The starting design is a nanobody that rests all three of its CDR loops on a loop-rich face of its target, an N-acetylmuramoyl-L-alanine amidase from a candidate division TA06 bacterium. Every structure and gain or loss in binding described here is a prediction, not a measurement.

Target sequence: MKTKWIKSPNCDERECECISMIVIHYTALSLSETIKRFKDKNSEASAHYIIDRDGSITQMVKDEKKAWHAGESEFEGKSHVNGFSIGIELVNWGPLRKKGGRFYTWKNDWSEPYDGETPVISKDGCWQPFSEEQYESLVQLMKTLLRRYPSITRERIKGHCDLCVPRGRKIDPGDAFDWGKVLGAVFT

Starting nanobody: QVQLQESGGGLVQAGGSLRLSCAASGRTFSLVYMGWFRQAPGKEREFVATVNWIVGVPVYADFVKGRFTLSRDNAKNMVYLQMNSLKPEDTAVYYCGAAPAELDPIRPRHYDYWGQGTQVTVSS

Predicted starting complex, target first:
Amino acid sequence: MKTKWIKSPNCDERECECISMIVIHYTALSLSETIKRFKDKNSEASAHYIIDRDGSITQMVKDEKKAWHAGESEFEGKSHVNGFSIGIELVNWGPLRKKGGRFYTWKNDWSEPYDGETPVISKDGCWQPFSEEQYESLVQLMKTLLRRYPSITRERIKGHCDLCVPRGRKIDPGDAFDWGKVLGAVFT
Amino acid sequence: QVQLQESGGGLVQAGGSLRLSCAASGRTFSLVYMGWFRQAPGKEREFVATVNWIVGVPVYADFVKGRFTLSRDNAKNMVYLQMNSLKPEDTAVYYCGAAPAELDPIRPRHYDYWGQGTQVTVSS
Repeated sequence: MKTKWIKSPNCDERECECISMIVIHYTALSLSETIKRFKDKNSEASAHYIIDRDGSITQMVKDEKKAWHAGESEFEGKSHVNGFSIGIELVNWGPLRKKGGRFYTWKNDWSEPYDGETPVISKDGCWQPFSEEQYESLVQLMKTLLRRYPSITRERIKGHCDLCVPRGRKIDPGDAFDWGKVLGAVFT
Repeated sequence: QVQLQESGGGLVQAGGSLRLSCAASGRTFSLVYMGWFRQAPGKEREFVATVNWIVGVPVYADFVKGRFTLSRDNAKNMVYLQMNSLKPEDTAVYYCGAAPAELDPIRPRHYDYWGQGTQVTVSS
């Protein structure tokens, strides 16, 4: 598994040395926009890994350092999930707007309809699907991380939406993310 | 360019109710979040409630959950904050904010557009 390294300044030391969670995000941005945001110290945001639509992986924070991806967060009574987690960002627009039989990203101009893959429709909205290349790379990365950090169990692999405080503050990775596919492949 | 106009503030006794409204105009289709913040004198602007404009999921600060209900009318580009069981501690200027980017929606600095504010005063 090959990764590109591009350092983010938005990191610091972990209080807890034990890495025990993986948190899945979508970027709502292109790869280049995400890298630009995570290199900008004023954004106060970063993640350990970004997985682009073609499956390419960019690492921006070393595993041993705290990335700033989860914000206000809590798992099983423990706050500050950044401190004990790996943040993985999948390049994906997240939810899509629907107007006149067309779909649009949040960055749309109505002259620029979404021209990607057929959206996934759920009760909560319309969503850009994740690519097969993204799922393949994510599974490989997660298998590597589980070997390195055996405290990461199936129950400690979560979406940002599952951890954010208050609940609802973040909705990623959204209804297009196929948890069964990923967890099934990782734990076989 | 988005313009926001709040209304519905006023004086109310403790235990009472108010309904705040915010009307958005301009390039409103570009908004990702629209919601409410409040500021008491000498304090920082704090998050109250917001809604993801695309999926319609509201989120509330812990201190107002259960007392306040945020709703929206997409056709009119409006958000509403129904405030019940008001306490003197709720006294503040309430600002409508709108965010055109997919950033953490509880942080005031992530909102590019603000109304002028509406005063809510809760007397004991």

Numbering runs sequentially along each chain. In CDR1, the nanobody's backbone hydrogen-bonds to the target's Arg97, and Val32 leans on the target's Trp106. CDR2 sets Ile54 and Val55 around the target's Pro95, and Val59 near its Pro166. CDR3 touches the same tryptophan, then gathers Asp104, Pro105 and Ile106 around the target's Arg169. Each candidate is built on the baseline, the best design so far, and compared with it.

Upon swapping in E102Y and H110K, the complex is predicted to form more readily. In CDR3, Glu102 lay against the target's Ala28 and Trp106. Tyrosine keeps the tryptophan, reaches Leu29 and Arg37, and adds a backbone hydrogen bond to that arginine. A broad ring plausibly suits these greasy surfaces better than a carboxylate. The binder's His110 had no steady partner, while lysine bonds to the backbone of the target's Ser43. Either swap could be responsible, and both enter the baseline.

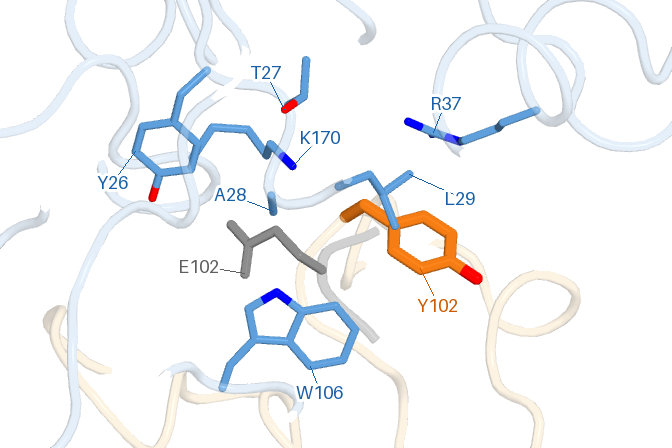
E102Y beside the target's Leu29, Arg37 and Trp106, with the old side chain gray, the new one orange and target residues blue. In every panel, a dashed line is a polar contact in that particular model; the discussion ignores those that don't recur across predictions.

Following I54W and Y102V, the modelled complex is far less stable. The binder's Ile54 sat among the target's Pro95, Arg97 and Trp106, where tryptophan may be too bulky, and valine removes the ring at binder position 102. No reliable pose emerges to test either idea, and the baseline stays.

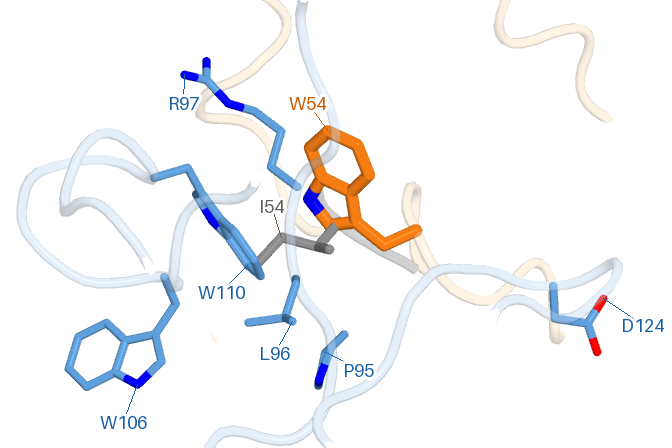
I54W among the target's Pro95, Arg97 and Trp106.

If S30E and L31Q are introduced into CDR1, binding is expected to improve. Glutamate only grazes the target's Trp106, as serine did, and neither leucine nor glutamine finds a steady partner. Farther away, the binder's Lys110 gains a salt bridge to the target's Glu44. Polar side chains may suit these peripheral spots, but the local contacts don't explain the gain. Both swaps carry forward.

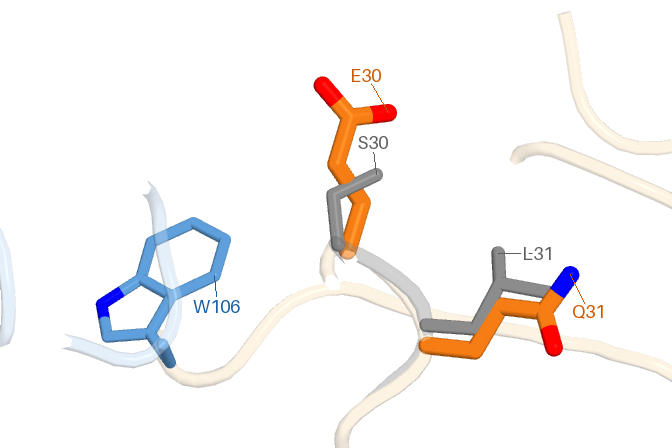
S30E and L31Q near the target's Trp106.

With A101R and Y102A included, the binder is predicted to fall far short of the baseline. Arginine lies on the target's Trp106, as alanine did. Ala102, however, gives up the tyrosine's contacts with the target's Leu29, Arg37 and Trp106 and merely brushes Lys170. The binder's Pro100 and Asp104 lose packing too. The missing ring is a likely cause, though the arginine may contribute. Neither swap is kept.

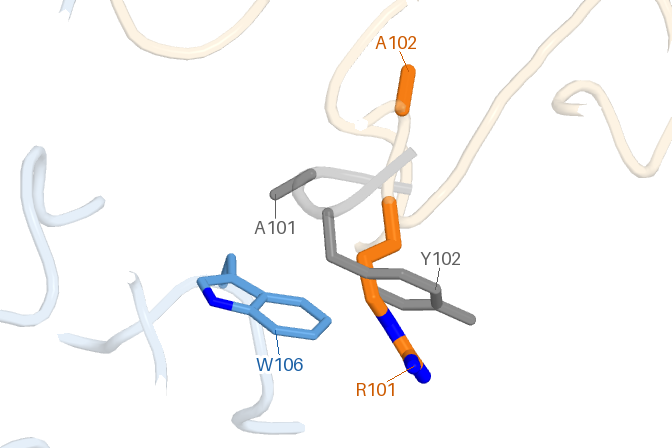
Y102A and A101R by the target's Trp106, with the old binder laid onto the new pose.

Upon making F29K and V55D, the complex forms much less readily in the prediction, and has no dependable pose. The binder's Phe29 covered the target's Lys107, Asn108 and Asp109, while Val55 nestled against its Pro95, Trp127 and Ile171. Both swaps replace hydrophobic packing with charge, and burying an aspartate in such an oily spot is probably costly. The baseline holds.

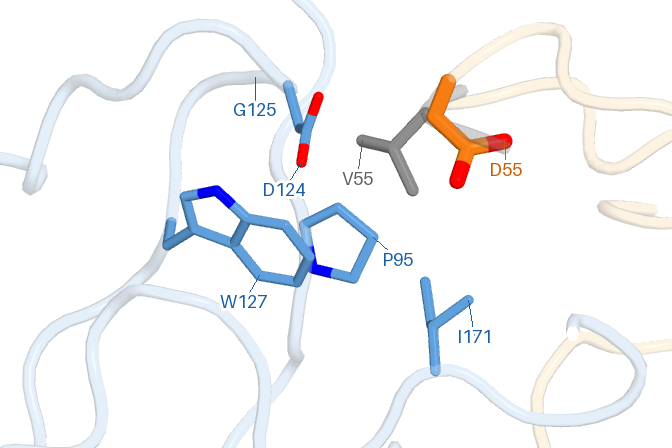
V55D by the target's Pro95, Trp127 and Ile171, with the variant laid onto the earlier design's pose.

Following L103F and K110E, the computed complex is much less stable. Phenylalanine preserves the leucine's backbone hydrogen bond to the target's Lys170. Reversing the charge at binder position 110 trades the links to the target's Ser43 and Glu44 for a salt bridge with Arg37. The binder's Tyr102 loses its hydrogen bond to that arginine, and Val55 leaves the target's Trp127. The new salt bridge seems poor compensation, and the pair is dropped.

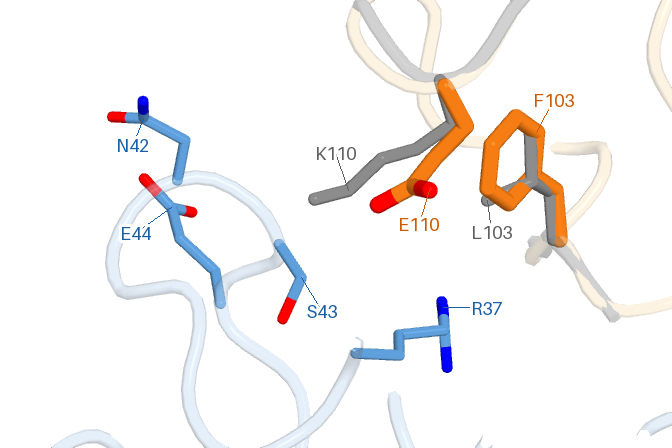
Close-up of K110E and L103F, with the target's Arg37, Ser43 and Glu44.

If I54W and P105R are introduced, predicted binding weakens sharply, and the binder finds no convincing placement. Tryptophan may again crowd the isoleucine's niche. The binder's Pro105 rested on the target's Arg169, so arginine here would put like charges together while loosening CDR3. The baseline is unchanged.

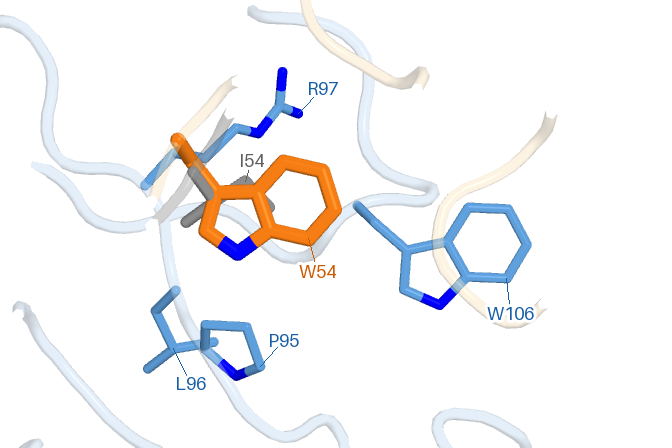
I54W next to the target's Pro95, Leu96, Arg97 and Trp106.

As long as it carries Y33R and N52M, the binder is expected to trail the baseline badly. Tyr33 in CDR1 and Asn52 in CDR2 hardly met the target. Arginine now bonds to the backbone of the target's Arg169, and methionine presses on its Ile171. Other hydrogen bonds appear too, but the binder's Phe29 lets go of the target's Lys107, Asn108 and Asp109. That loss may outweigh the additions, and neither swap survives.

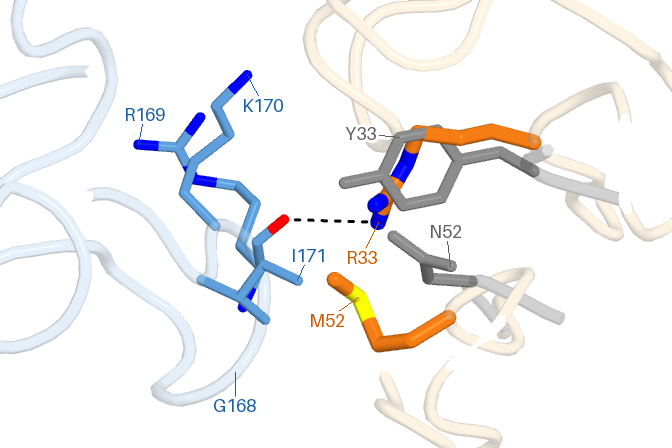
N52M and Y33R beside the target's Arg169 and Ile171.

Upon adding I54N and D104E, the complex is predicted to form far less readily. Asparagine keeps only the target's Pro95 from the isoleucine's contacts, losing Arg97 and Trp106. Glutamate retains the aspartate's salt bridge to the target's Arg169 but no longer packs against it. Preserving a charge pair apparently isn't enough when the fit loosens at both sites, so the baseline stands.

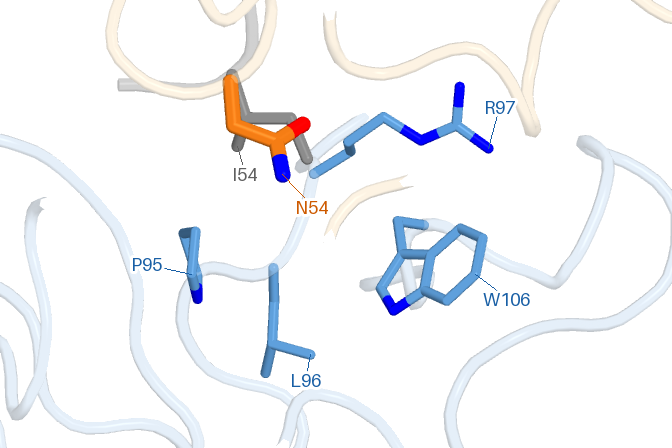
I54N with the target's Pro95, Arg97 and Trp106.

Following Y33Q and P105V, the modelled complex loses much of its stability. The binder's Tyr33 skimmed the target's Arg169, and Pro105 lay against it. These two rings might help shape their loops, but without a trustworthy pose that remains a guess. Both swaps are discarded.

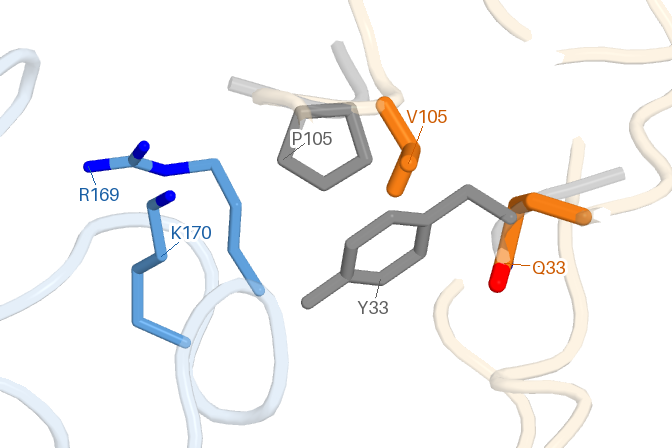
P105V and Y33Q near the target's Arg169 and Lys170.

If Y33H and V59T go in, binding is expected to weaken greatly, again with no settled pose. The binder's Val59 lay along the target's Pro166, Gly168 and Arg169. Threonine has a similar shape but puts a hydroxyl where a methyl group was. That could hurt, as could replacing the binder's Tyr33 with a smaller ring. The baseline remains.

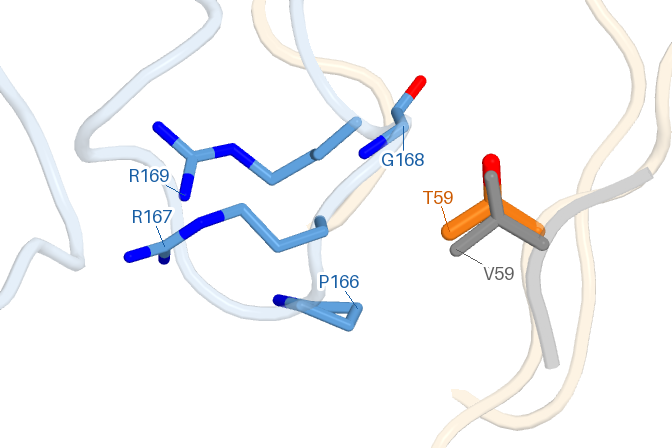
V59T along the target's Pro166, Gly168 and Arg169.

With I54E and L103F aboard, the binder is predicted to underperform the baseline by a wide margin. Glutamate stays against the target's Arg97 but abandons Pro95 and Trp106, suggesting that this niche rewards hydrophobic fit more than an opposite charge. Phe103 loses the leucine's backbone bond to the target's Lys170, and the binder's Lys110 parts from the target's Glu44. Neither swap is retained.

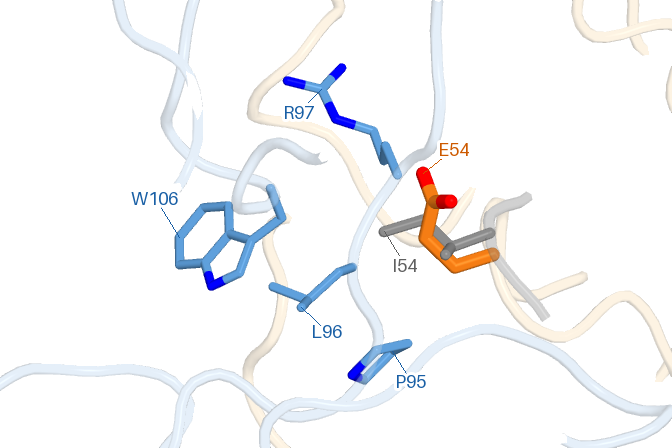
I54E amid the target's Pro95, Arg97 and Trp106.

Upon introducing D104Q and K110N, the computed complex forms far less readily. Neutral amides cannot make the salt bridges that joined the binder's Asp104 to the target's Arg169 and its Lys110 to the target's Glu44. No credible pose results, which fits the idea that these charges anchor CDR3. The baseline keeps both charges.

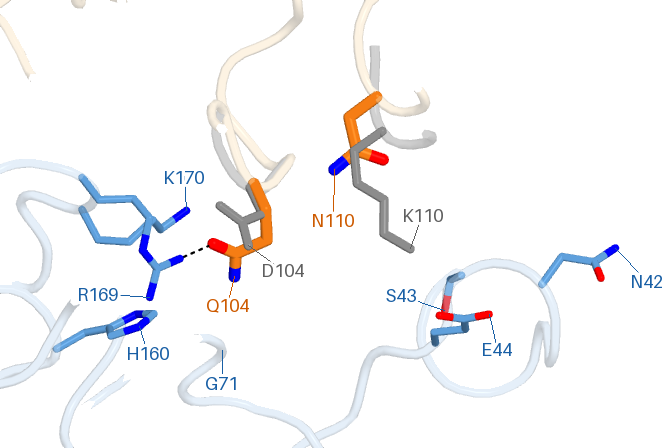
D104Q and K110N with the target's Ser43, Glu44 and Arg169.

Following A101P and R109K, the complex is predicted to be more stable. Proline keeps the alanine's contact with the target's Trp106, adds Ala28, and makes a backbone hydrogen bond to Lys170. Its ring may hold CDR3 in a favorable shape. Lysine maintains the arginine's salt bridge to the target's Glu44. In CDR1, Glu30 settles onto the target's Trp106 and Tyr33 bonds to the backbone of the target's Arg169. The two swaps share the credit and join the baseline.

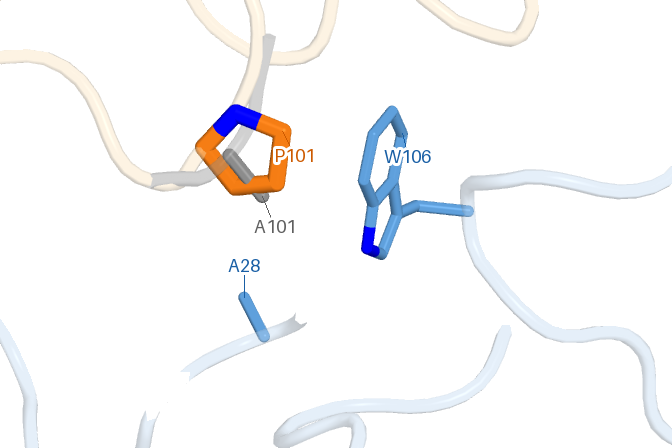
A101P against the target's Ala28 and Trp106.

If Y102V and D104F are introduced, predicted binding drops steeply, and no firm pose is found. Valine is probably too short to span the target's Leu29, Arg37 and Trp106 as tyrosine did, and phenylalanine cannot replace the aspartate's salt bridge to the target's Arg169. The candidate is set aside.

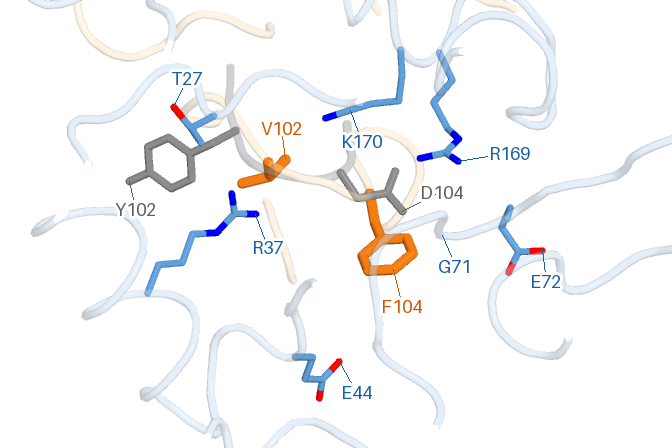
Y102V and D104F with the target's Arg37, Arg169 and Lys170.

As long as V59I and Y102L are present, the binder is expected to lag far behind the baseline. Isoleucine meets the same target residues as valine. Leucine keeps the target's Leu29 and Trp106 and the backbone bond to Arg37, but stops packing on that arginine. The binder's Pro101, Leu103 and Lys110 also lose contacts. This hints that the flat ring helps seat the whole loop, though the swaps aren't separated. The baseline keeps valine and tyrosine.

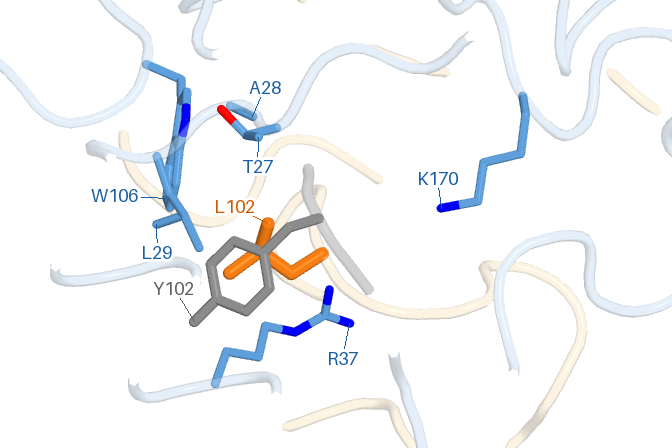
Y102L by the target's Leu29, Arg37 and Trp106.

Upon making F29Y and N52H, the complex is predicted to form about as readily as before. Tyrosine preserves the phenylalanine's contacts with the target's Lys107, Asn108 and Asp109 and adds Arg97. Histidine rests on the target's Ile171, which asparagine only brushed, while the binder's Asp104 loses its packing on the target's Arg169. The changes seem to balance, and the baseline stays.

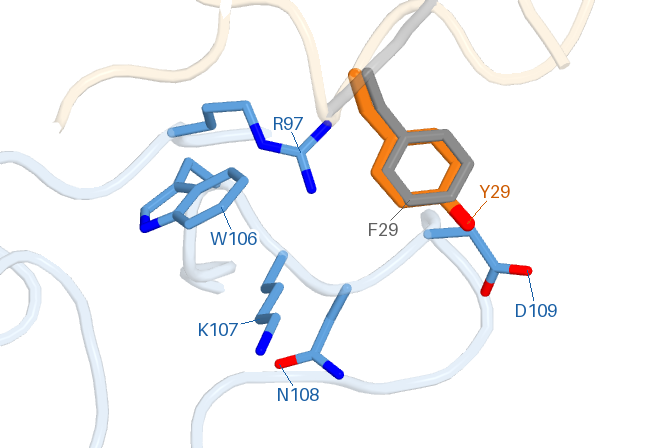
F29Y alongside the target's Arg97, Lys107, Asn108 and Asp109.

The best design overall carries S30E, L31Q, A101P, E102Y, R109K and H110K. It has a confidently modelled interface and is predicted to bind far better than the start.

Final nanobody: QVQLQESGGGLVQAGGSLRLSCAASGRTFEQVYMGWFRQAPGKEREFVATVNWIVGVPVYADFVKGRFTLSRDNAKNMVYLQMNSLKPEDTAVYYCGAAPPYLDPIRPKKYDYWGQGTQVTVSS

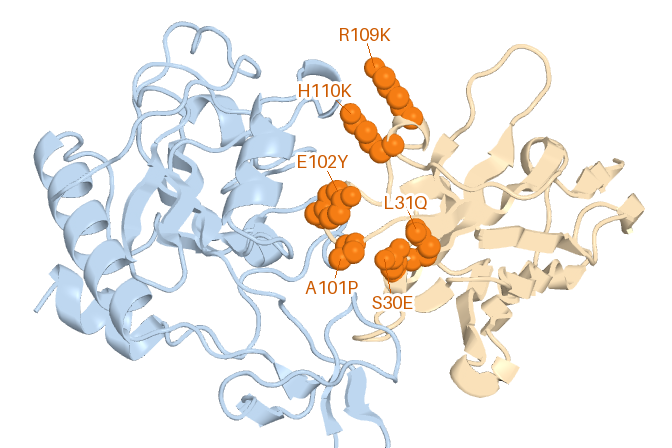
The whole final complex, target pale blue and binder pale orange, with side chains that differ from the start as orange spheres.

Because the swaps came in pairs, lessons about single positions are inferences. The predictions favor a binder that surrounds the target's Trp106, using Val32, Ile54, Pro100, Pro101 and Tyr102, with the tyrosine's ring also reaching the target's Leu29 and Arg37. They favor compact hydrophobic side chains at binder positions 54, 55 and 59, an aromatic at 29, and polar residues at 30 and 31. The preferred charges are Asp104 facing the target's Arg169, supported by the binder's Pro105 and Ile106, and positive side chains at binder positions 109 and 110 facing the target's Glu44.

The predictions argue against tryptophan at binder position 54, polar or charged residues at 54, 55 and 59, losing the ring at 102, and removing or reversing the CDR3 charges. Candidates that replace the binder's Tyr33, Leu103 or Pro105 also fare poorly, so those are best left in place.